An arginine on one helix of the bacterial 50S ribosomal protein L30 lay among side chains from both chains of the starting antibody Fv. The site around it included a second helical arginine and a hydrophobic patch running from helix onto strand.

Target sequence: MAEKTIRVRQTRSAIGQTKRQKDTLRALGLGRIGNSADHRADASTLGMLRAVAHLIQIEPQGAKG

Starting Fv: VH: QVQLVQSGAEVKKPGASVKVSCKASGYTFTLSVMNWMRQAPGQGLEWMGWIITNSRFTTYADKFQGRVTFTLDTSISTAYMELSRLRSDDTAVYYCARLDYGIEAVDYWGQGTLVTVSS VL: DVVMTQSPLSLPVTLGQPASISCRSSQSVLRGKDDNYLHWYLQKPGQSPQLLIYLASNRASGVPDRFSGSGSGTDFTLKISRVEAEDVGVYYCMQDLLVPVTFGQGTKLEIK

The two are predicted to dock like this:
Amino acid sequence: MAEKTIRVRQTRSAIGQTKRQKDTLRALGLGRIGNSADHRADASTLGMLRAVAHLIQIEPQGAKG
Amino acid sequence: QVQLVQSGAEVKKPGASVKVSCKASGYTFTLSVMNWMRQAPGQGLEWMGWIITNSRFTTYADKFQGRVTFTLDTSISTAYMELSRLRSDDTAVYYCARLDYGIEAVDYWGQGTLVTVSS
Amino acid sequence: DVVMTQSPLSLPVTLGQPASISCRSSQSVLRGKDDNYLHWYLQKPGQSPQLLIYLASNRASGVPDRFSGSGSGTDFTLKISRVEAEDVGVYYCMQDLLVPVTFGQGTKLEIK
């Protein structure tokens, strides 16, 4: 996989989600609505994004002003 | 009830492109992940990639990078897979399949779309 | 890429007898202490795959309790306590912890 930096933002609450999903958000550097973090899009990170895709938005590389 | 209904079978010549549609119903389309898989005749399953339906973020398996494009029409809850520069070894049944985030697994698959590429 | 290796690839079974299918991954599919991202699917003749077991050991909705999954890390087993005629088809393990998502080669279960 070509690796690029992506920004992920939590857009939905973790309340009512499984411990697994809450742990995944934490591993991504998230936890509360509005939190964001930058990640390389490596194999592990892509798997984490998939696991909590319903709670996050993925912003285009190189934030638009 | 979750349902994924794919477009009908296609016959193509080498070098052409094919676009397969997958219409979803019974769940919130924009809060999920749509996977695409294929299966050559008599062979196993192969993952092609996914699209995260809220962000339109795509991930393609390396084998298909540069030849495949996933797109969405969220107004009709439909995902599309387009494969270009077709060759005879692209002959396969193509499946869309959605992730159920409650169980964190792909659970519902479309009925499959046979694409035949013959010279 | 995580290589998923199933054994056996062909499994003839007498009706009513148990069956066991092994799946080994080239890398661990365990996240944290407990979460194995290993799933089992059955593809009956002429049909799309259907989910049997998710996260190594959880039966999907509507799946009979004669199906069970076990294992952790790199070694996983699907067991059928008593094979029935409707169990015929190809069984696949699949991991989705690491991209790309990968499947085993399939195990064809047949009634002998």

Every structure and outcome here was a computational prediction, and none came from an assay. Numbering runs sequentially along each chain, without an antibody scheme.

That first arginine, target R50, lay against heavy-chain V33, W50 and L99 and formed a salt bridge with light-chain D96. The second, target R20, paired with heavy-chain E104 and light-chain D35, while heavy-chain F57 covered target I6, L46 and I58.

## Charged residues on both chains

Heavy-chain E104->L / light-chain R31->S ranked far worse than the starting design, which remained the parent sequence. The CDR-H3 glutamate had formed a salt bridge with target R20, and the CDR-L1 arginine had hydrogen-bonded to target T24. The variant could not be placed reliably on the target. Leucine cannot pair with a charge and serine has little reach, so either mutation could have been responsible.

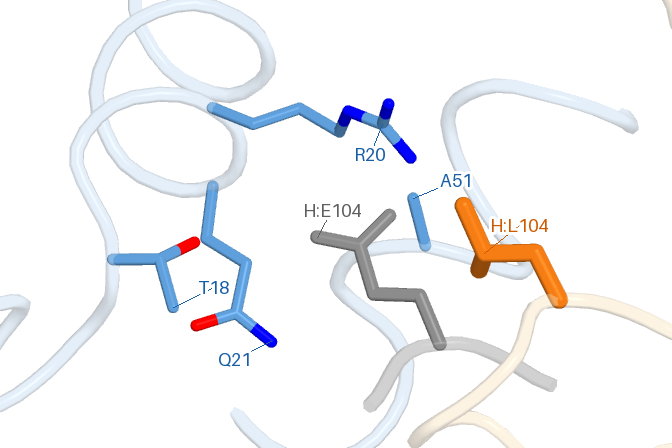
Heavy-chain E104->L, with the old side chain in gray, the new one in orange, and target T18, R20, Q21 and A51 in blue. Each close-up shows one of several predicted models, with close polar atoms joined by dashes; the discussion ignores those that don't recur across predictions.

## Heavy-chain positions 31 and 54

The predicted effect of heavy-chain L31->F / N54->S was negative. In CDR-H1, phenylalanine kept leucine's contact with target R12 and added target H54. In CDR-H2, asparagine had hydrogen-bonded to the backbone of target A53 and I56, which serine only grazed. Losing those bonds seemed the likelier cause, though the mutations were not separated.

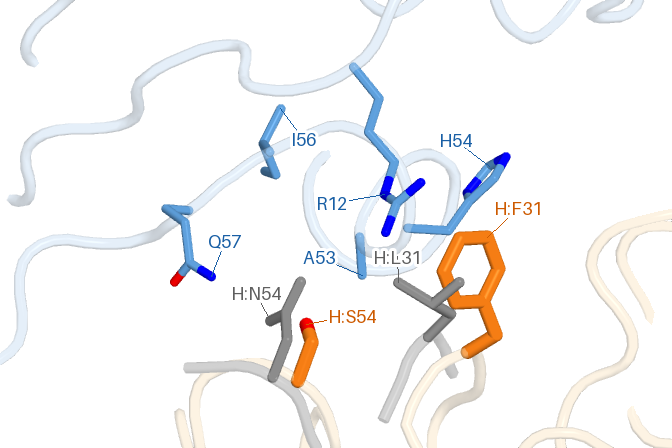
Heavy-chain L31->F / N54->S beside target R12, A53, H54, I56 and Q57.

## The CDR-H2 phenylalanine

Heavy-chain F57->S was predicted to bind far more weakly. The ring had rested on target I6, L46 and I58, and without it no dependable model of the complex emerged. A small polar side chain presumably left that hydrophobic patch uncovered.

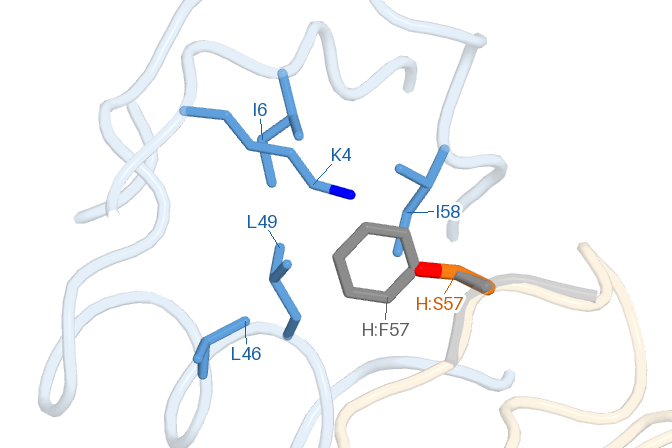
Heavy-chain F57->S, laid onto the parent's pose, near target I6, L46 and I58.

## The base of CDR-H3

Heavy-chain L99->V ranked better and became the parent sequence. Leucine had packed against target R50, whereas valine only brushed it. Meanwhile heavy-chain Y101 gained packing against that arginine and a hydrogen bond to its backbone, and heavy-chain S55 gained a bond to the backbone of target I58. The shorter side chain may have given the surrounding loops room to settle.

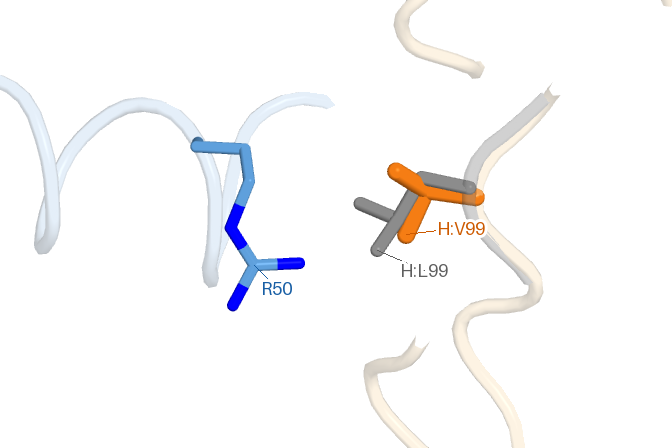
Heavy-chain L99->V next to target R50.

## The CDR-H2 serine

With heavy-chain S55->Y, the predicted effect was strongly negative. Tyrosine lay against target Q57 and I58 but gave up serine's hydrogen bond to the I58 backbone. Heavy-chain Y101 also lost its contacts with target R50 and A51, suggesting that extra bulk beside the strand shifted the wider interface.

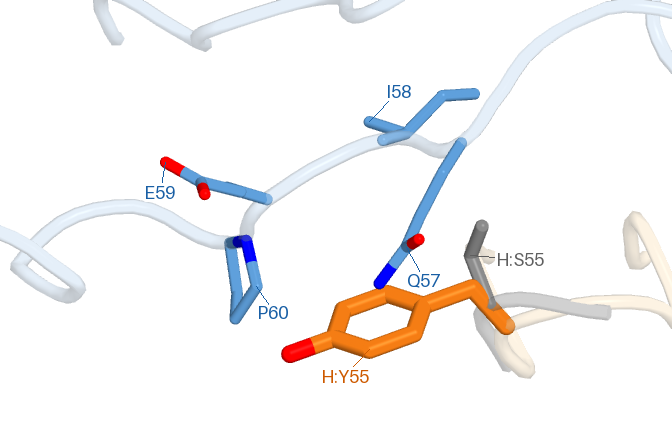
Heavy-chain S55->Y alongside target Q57, I58, E59 and P60.

## The CDR-H3 tyrosine

Heavy-chain Y101->M was predicted to bind more tightly and was carried forward. The main-chain hydrogen bond to target Q21 survived, while the side chain left target R50 and A51 to lie on A53 and H54. Elsewhere, heavy-chain I52 reached target L49, and heavy-chain E104 gained a backbone hydrogen bond to target R50. Flexible methionine perhaps fitted this surface more easily than a rigid ring, despite giving up tyrosine's bond to the target backbone.

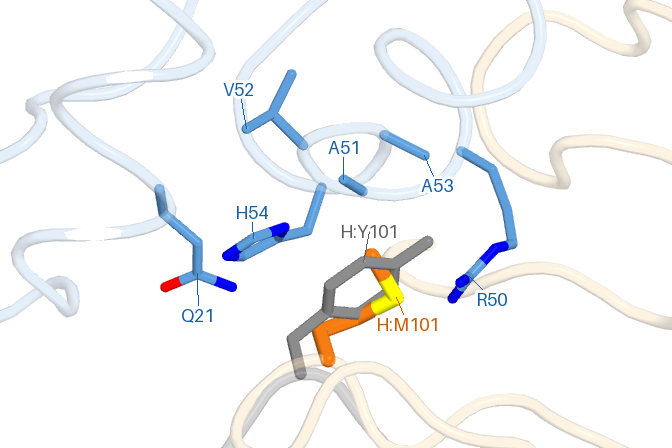
Heavy-chain Y101->M among target Q21, R50, A51, A53 and H54.

## The CDR-L1 aspartate

Light-chain D35->Y ranked about level with the parent sequence and was not kept. Tyrosine still leaned on target R20 but traded the salt bridge for a hydrogen bond to target D23. Heavy-chain G102 also gained a backbone bond to target R20, so the new contacts may have offset the lost charge pair.

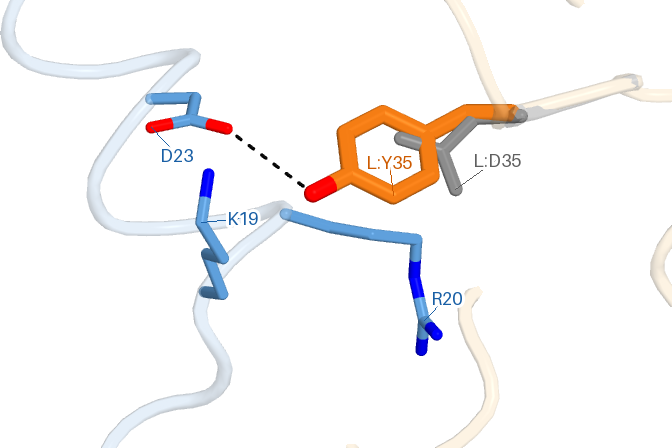
Light-chain D35->Y with target K19, R20 and D23.

## CDR-H2 and CDR-L3 together

Heavy-chain F57->I / light-chain D96->Y ranked far worse. The variant removed both the ring over target I6, L46 and I58 and the salt bridge to target R50, and its placement was too uncertain to read new contacts. Isoleucine may have covered the patch poorly, or tyrosine may have crowded the arginine, but the pair could not show which.

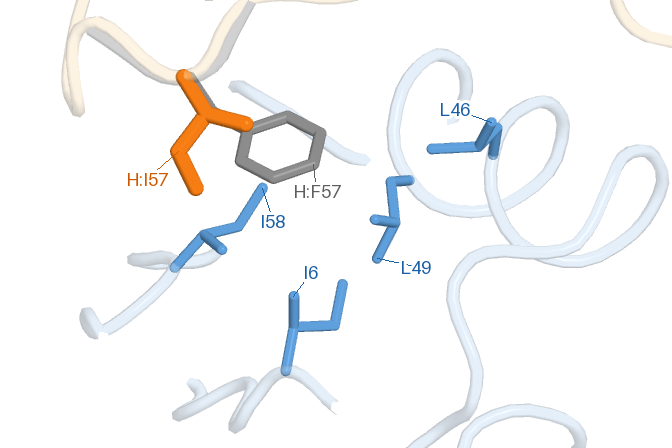
Heavy-chain F57->I, superposed on the parent's pose, with target I6, L46, L49 and I58.

## Light-chain position 99

Light-chain V99->E was predicted to bind more weakly. This CDR-L3 position kept its backbone-to-backbone bond with target A43 and its packing on target L46, and now packed on A43 too. Light-chain D96 gained a backbone bond to target R50, but heavy-chain E104 lost its own, and heavy-chain I52 left target L49. A carboxylate was probably costly to desolvate against such nonpolar neighbors.

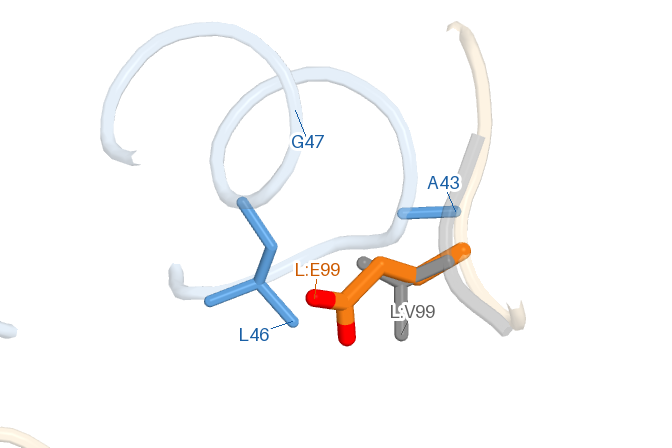
Light-chain V99->E beside target A43, L46 and G47.

## Heavy-chain positions 99 and 101

Heavy-chain V99->L / M101->P had a negative predicted effect. Leucine packed against target R50, as valine by then also did. Proline retained the backbone bond to target Q21 and contact with H54 but lost A53, and the backbone bond to target R50 again passed from heavy-chain E104 to light-chain D96. The result fitted the earlier preference for valine, leaving proline's share unknown.

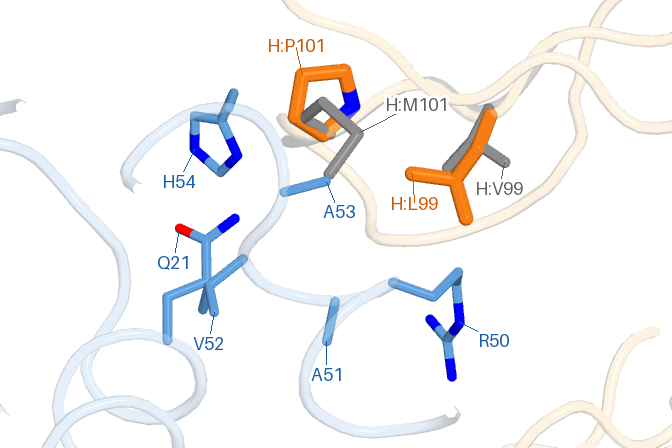
Heavy-chain V99->L / M101->P near target Q21, R50, A53 and H54.

## The CDR-H3 glutamate

Heavy-chain E104->D left the ranking essentially unchanged, and the parent sequence stood. Aspartate formed salt bridges with both target R20 and R50 and touched target A51. It lacked glutamate's packing on R20 and backbone bond to R50, however, and light-chain D96 stopped packing on the latter. Either acid appeared able to serve between the arginines.

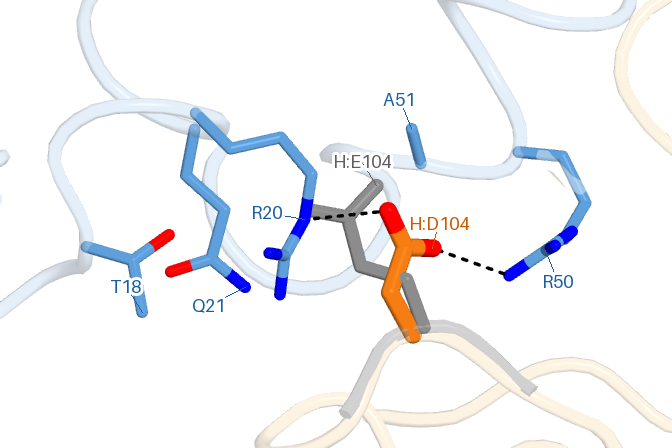
Heavy-chain E104->D with target R20, R50 and A51.

## An amide in CDR-L1

The predicted effect of light-chain D35->N was neutral, and aspartate was retained. Asparagine stayed against target R20 without the salt bridge. Together with the tyrosine variant, this suggested that the charge here was dispensable, perhaps because heavy-chain E104 still paired with that arginine.

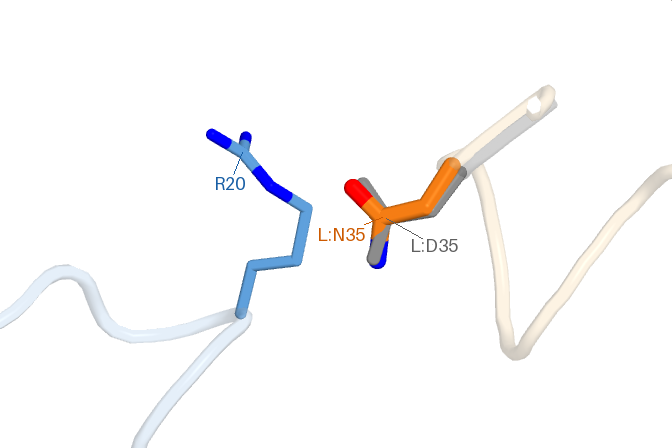
Light-chain D35->N next to target R20.

## Heavy-chain positions 53 and 102

Heavy-chain T53->I / G102->R ranked better, and both mutations entered the parent sequence. Position 53 in CDR-H2 made no persistent target contact before or after, and position 102 in CDR-H3 only skimmed target T18 and R20 in either form. Neighboring heavy-chain I52 gained packing on target I58, hinting at a loop adjustment. The contacts did not really explain the gain, and neither mutation could be credited alone.

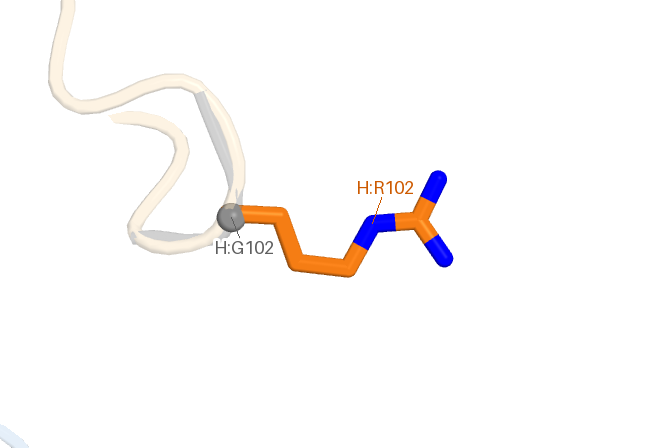
Heavy-chain G102->R, with no target residue close enough to draw.

## Heavy-chain positions 31 and 57

Heavy-chain L31->G / F57->Y was predicted to bind about as tightly as the parent sequence and was not adopted. Glycine lost leucine's packing on target R12 and scarcely reached target H54, while heavy-chain I52 slipped off target I58. Tyrosine covered target I6, L46 and I58 just as phenylalanine had. Either ring seemed to suit the patch, though opposing effects of the mutations could have cancelled.

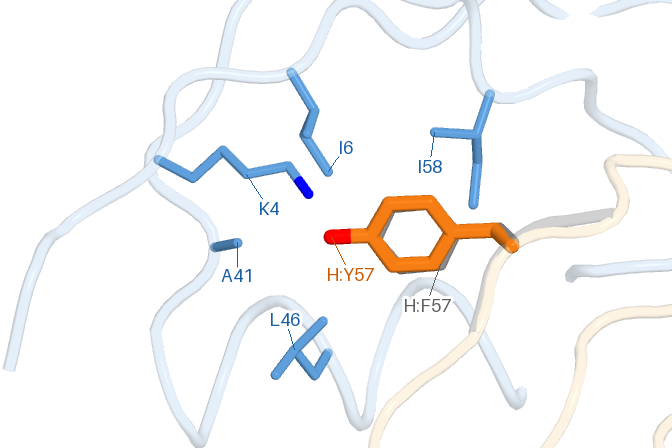
Heavy-chain F57->Y with target K4, I6, A41, L46 and I58.

## Heavy-chain positions 99 and 103

For heavy-chain V99->Q / I103->W, the predicted effect was sharply negative. Valine had rested against target R50 and isoleucine had lain at the fringe of target R20, but the variant gave no trustworthy binding geometry. A longer polar residue at position 99 or a bulky indole at 103 could each have disturbed CDR-H3.

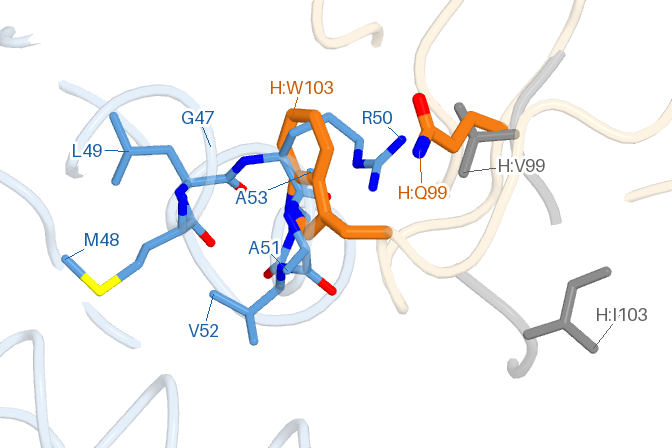
Heavy-chain V99->Q / I103->W, laid onto the parent's pose, with target G47 through A53.

## Heavy-chain positions 101 and 104

Heavy-chain M101->L / E104->W was predicted to bind much more weakly. Methionine had contacted target Q21, A53 and H54, and glutamate had linked target R20 and R50. The replacements' contacts could not be modelled with confidence. As in the first variant, loss of the acid was a plausible cause, but again another mutation came with it.

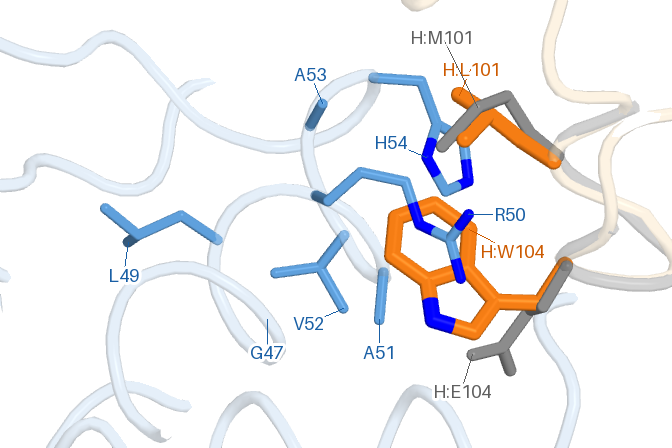
Heavy-chain M101->L / E104->W, superposed on the parent's pose, near target R50, A51, A53 and H54.

## Light-chain position 98

Light-chain L98->F made no appreciable difference to the ranking and was left behind. Both side chains lay on target A43 and S44, so the larger ring apparently found nothing more to bury against these small helical residues.

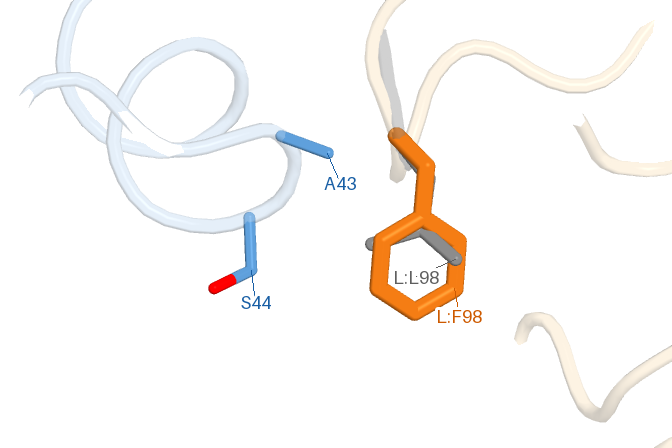
Light-chain L98->F beside target A43 and S44.

## The CDR-L2 alanine

With light-chain A56->G, predicted binding stayed about the same, and alanine was kept. Neither residue made a lasting contact with the target, so removing the methyl group presumably mattered little to the interface.

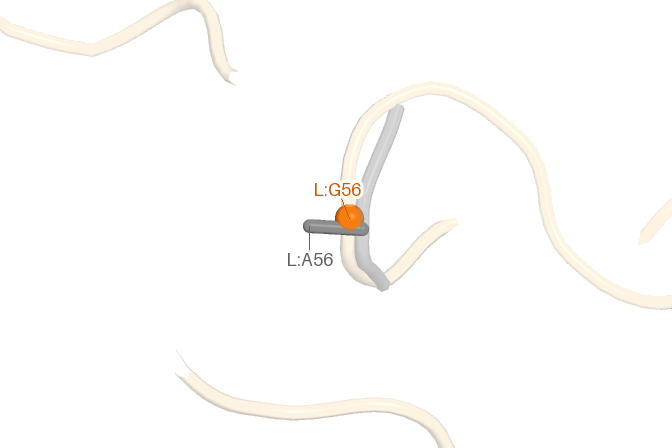
Light-chain A56->G, with no target residue near enough to show.

## The final design

The best design carried heavy-chain T53->I / L99->V / Y101->M / G102->R with an unchanged light chain. It ranked far better than the start, and its interface was predicted with confidence.

Final Fv: VH: QVQLVQSGAEVKKPGASVKVSCKASGYTFTLSVMNWMRQAPGQGLEWMGWIIINSRFTTYADKFQGRVTFTLDTSISTAYMELSRLRSDDTAVYYCARVDMRIEAVDYWGQGTLVTVSS VL: DVVMTQSPLSLPVTLGQPASISCRSSQSVLRGKDDNYLHWYLQKPGQSPQLLIYLASNRASGVPDRFSGSGSGTDFTLKISRVEAEDVGVYYCMQDLLVPVTFGQGTKLEIK

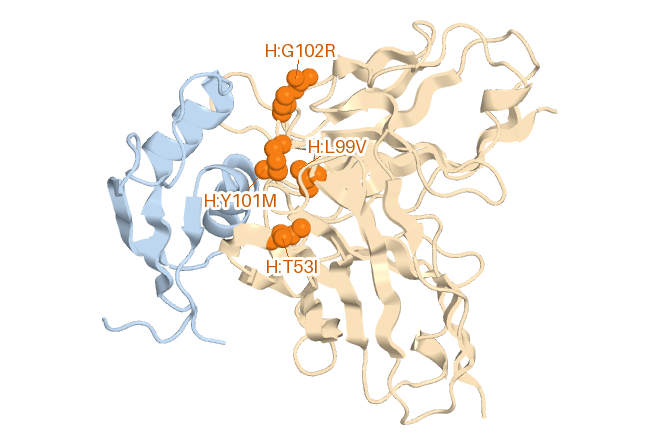
The whole final complex, with the target in pale blue, the binder in pale orange and the side chains that differ from the start as orange spheres.

The predictions favored an aromatic ring at heavy-chain 57 over target I6, L46 and I58. Beside it they favored small polar residues able to bond to the target backbone, namely heavy-chain N54 and S55. Around target R50, they preferred compact valine to leucine at heavy-chain 99, and methionine to tyrosine at heavy-chain 101 against target A53 and H54. Acids at heavy-chain 104, where either length served, and light-chain 96 matched the target's arginines, although each was removed only alongside another mutation. Heavy-chain I53 and R102 were favored as a pair for unclear reasons, while light-chain 35, 56 and 98 tolerated the changes tried.

The predictions disfavored serine at heavy-chain 57, a bulky ring at heavy-chain 55 and a negative charge at light-chain 99. On the less certain evidence of paired mutations, they also argued against shortening heavy-chain N54, enlarging heavy-chain 99 and 103 together, or replacing the acids at heavy-chain 104 and light-chain 96 with large uncharged side chains.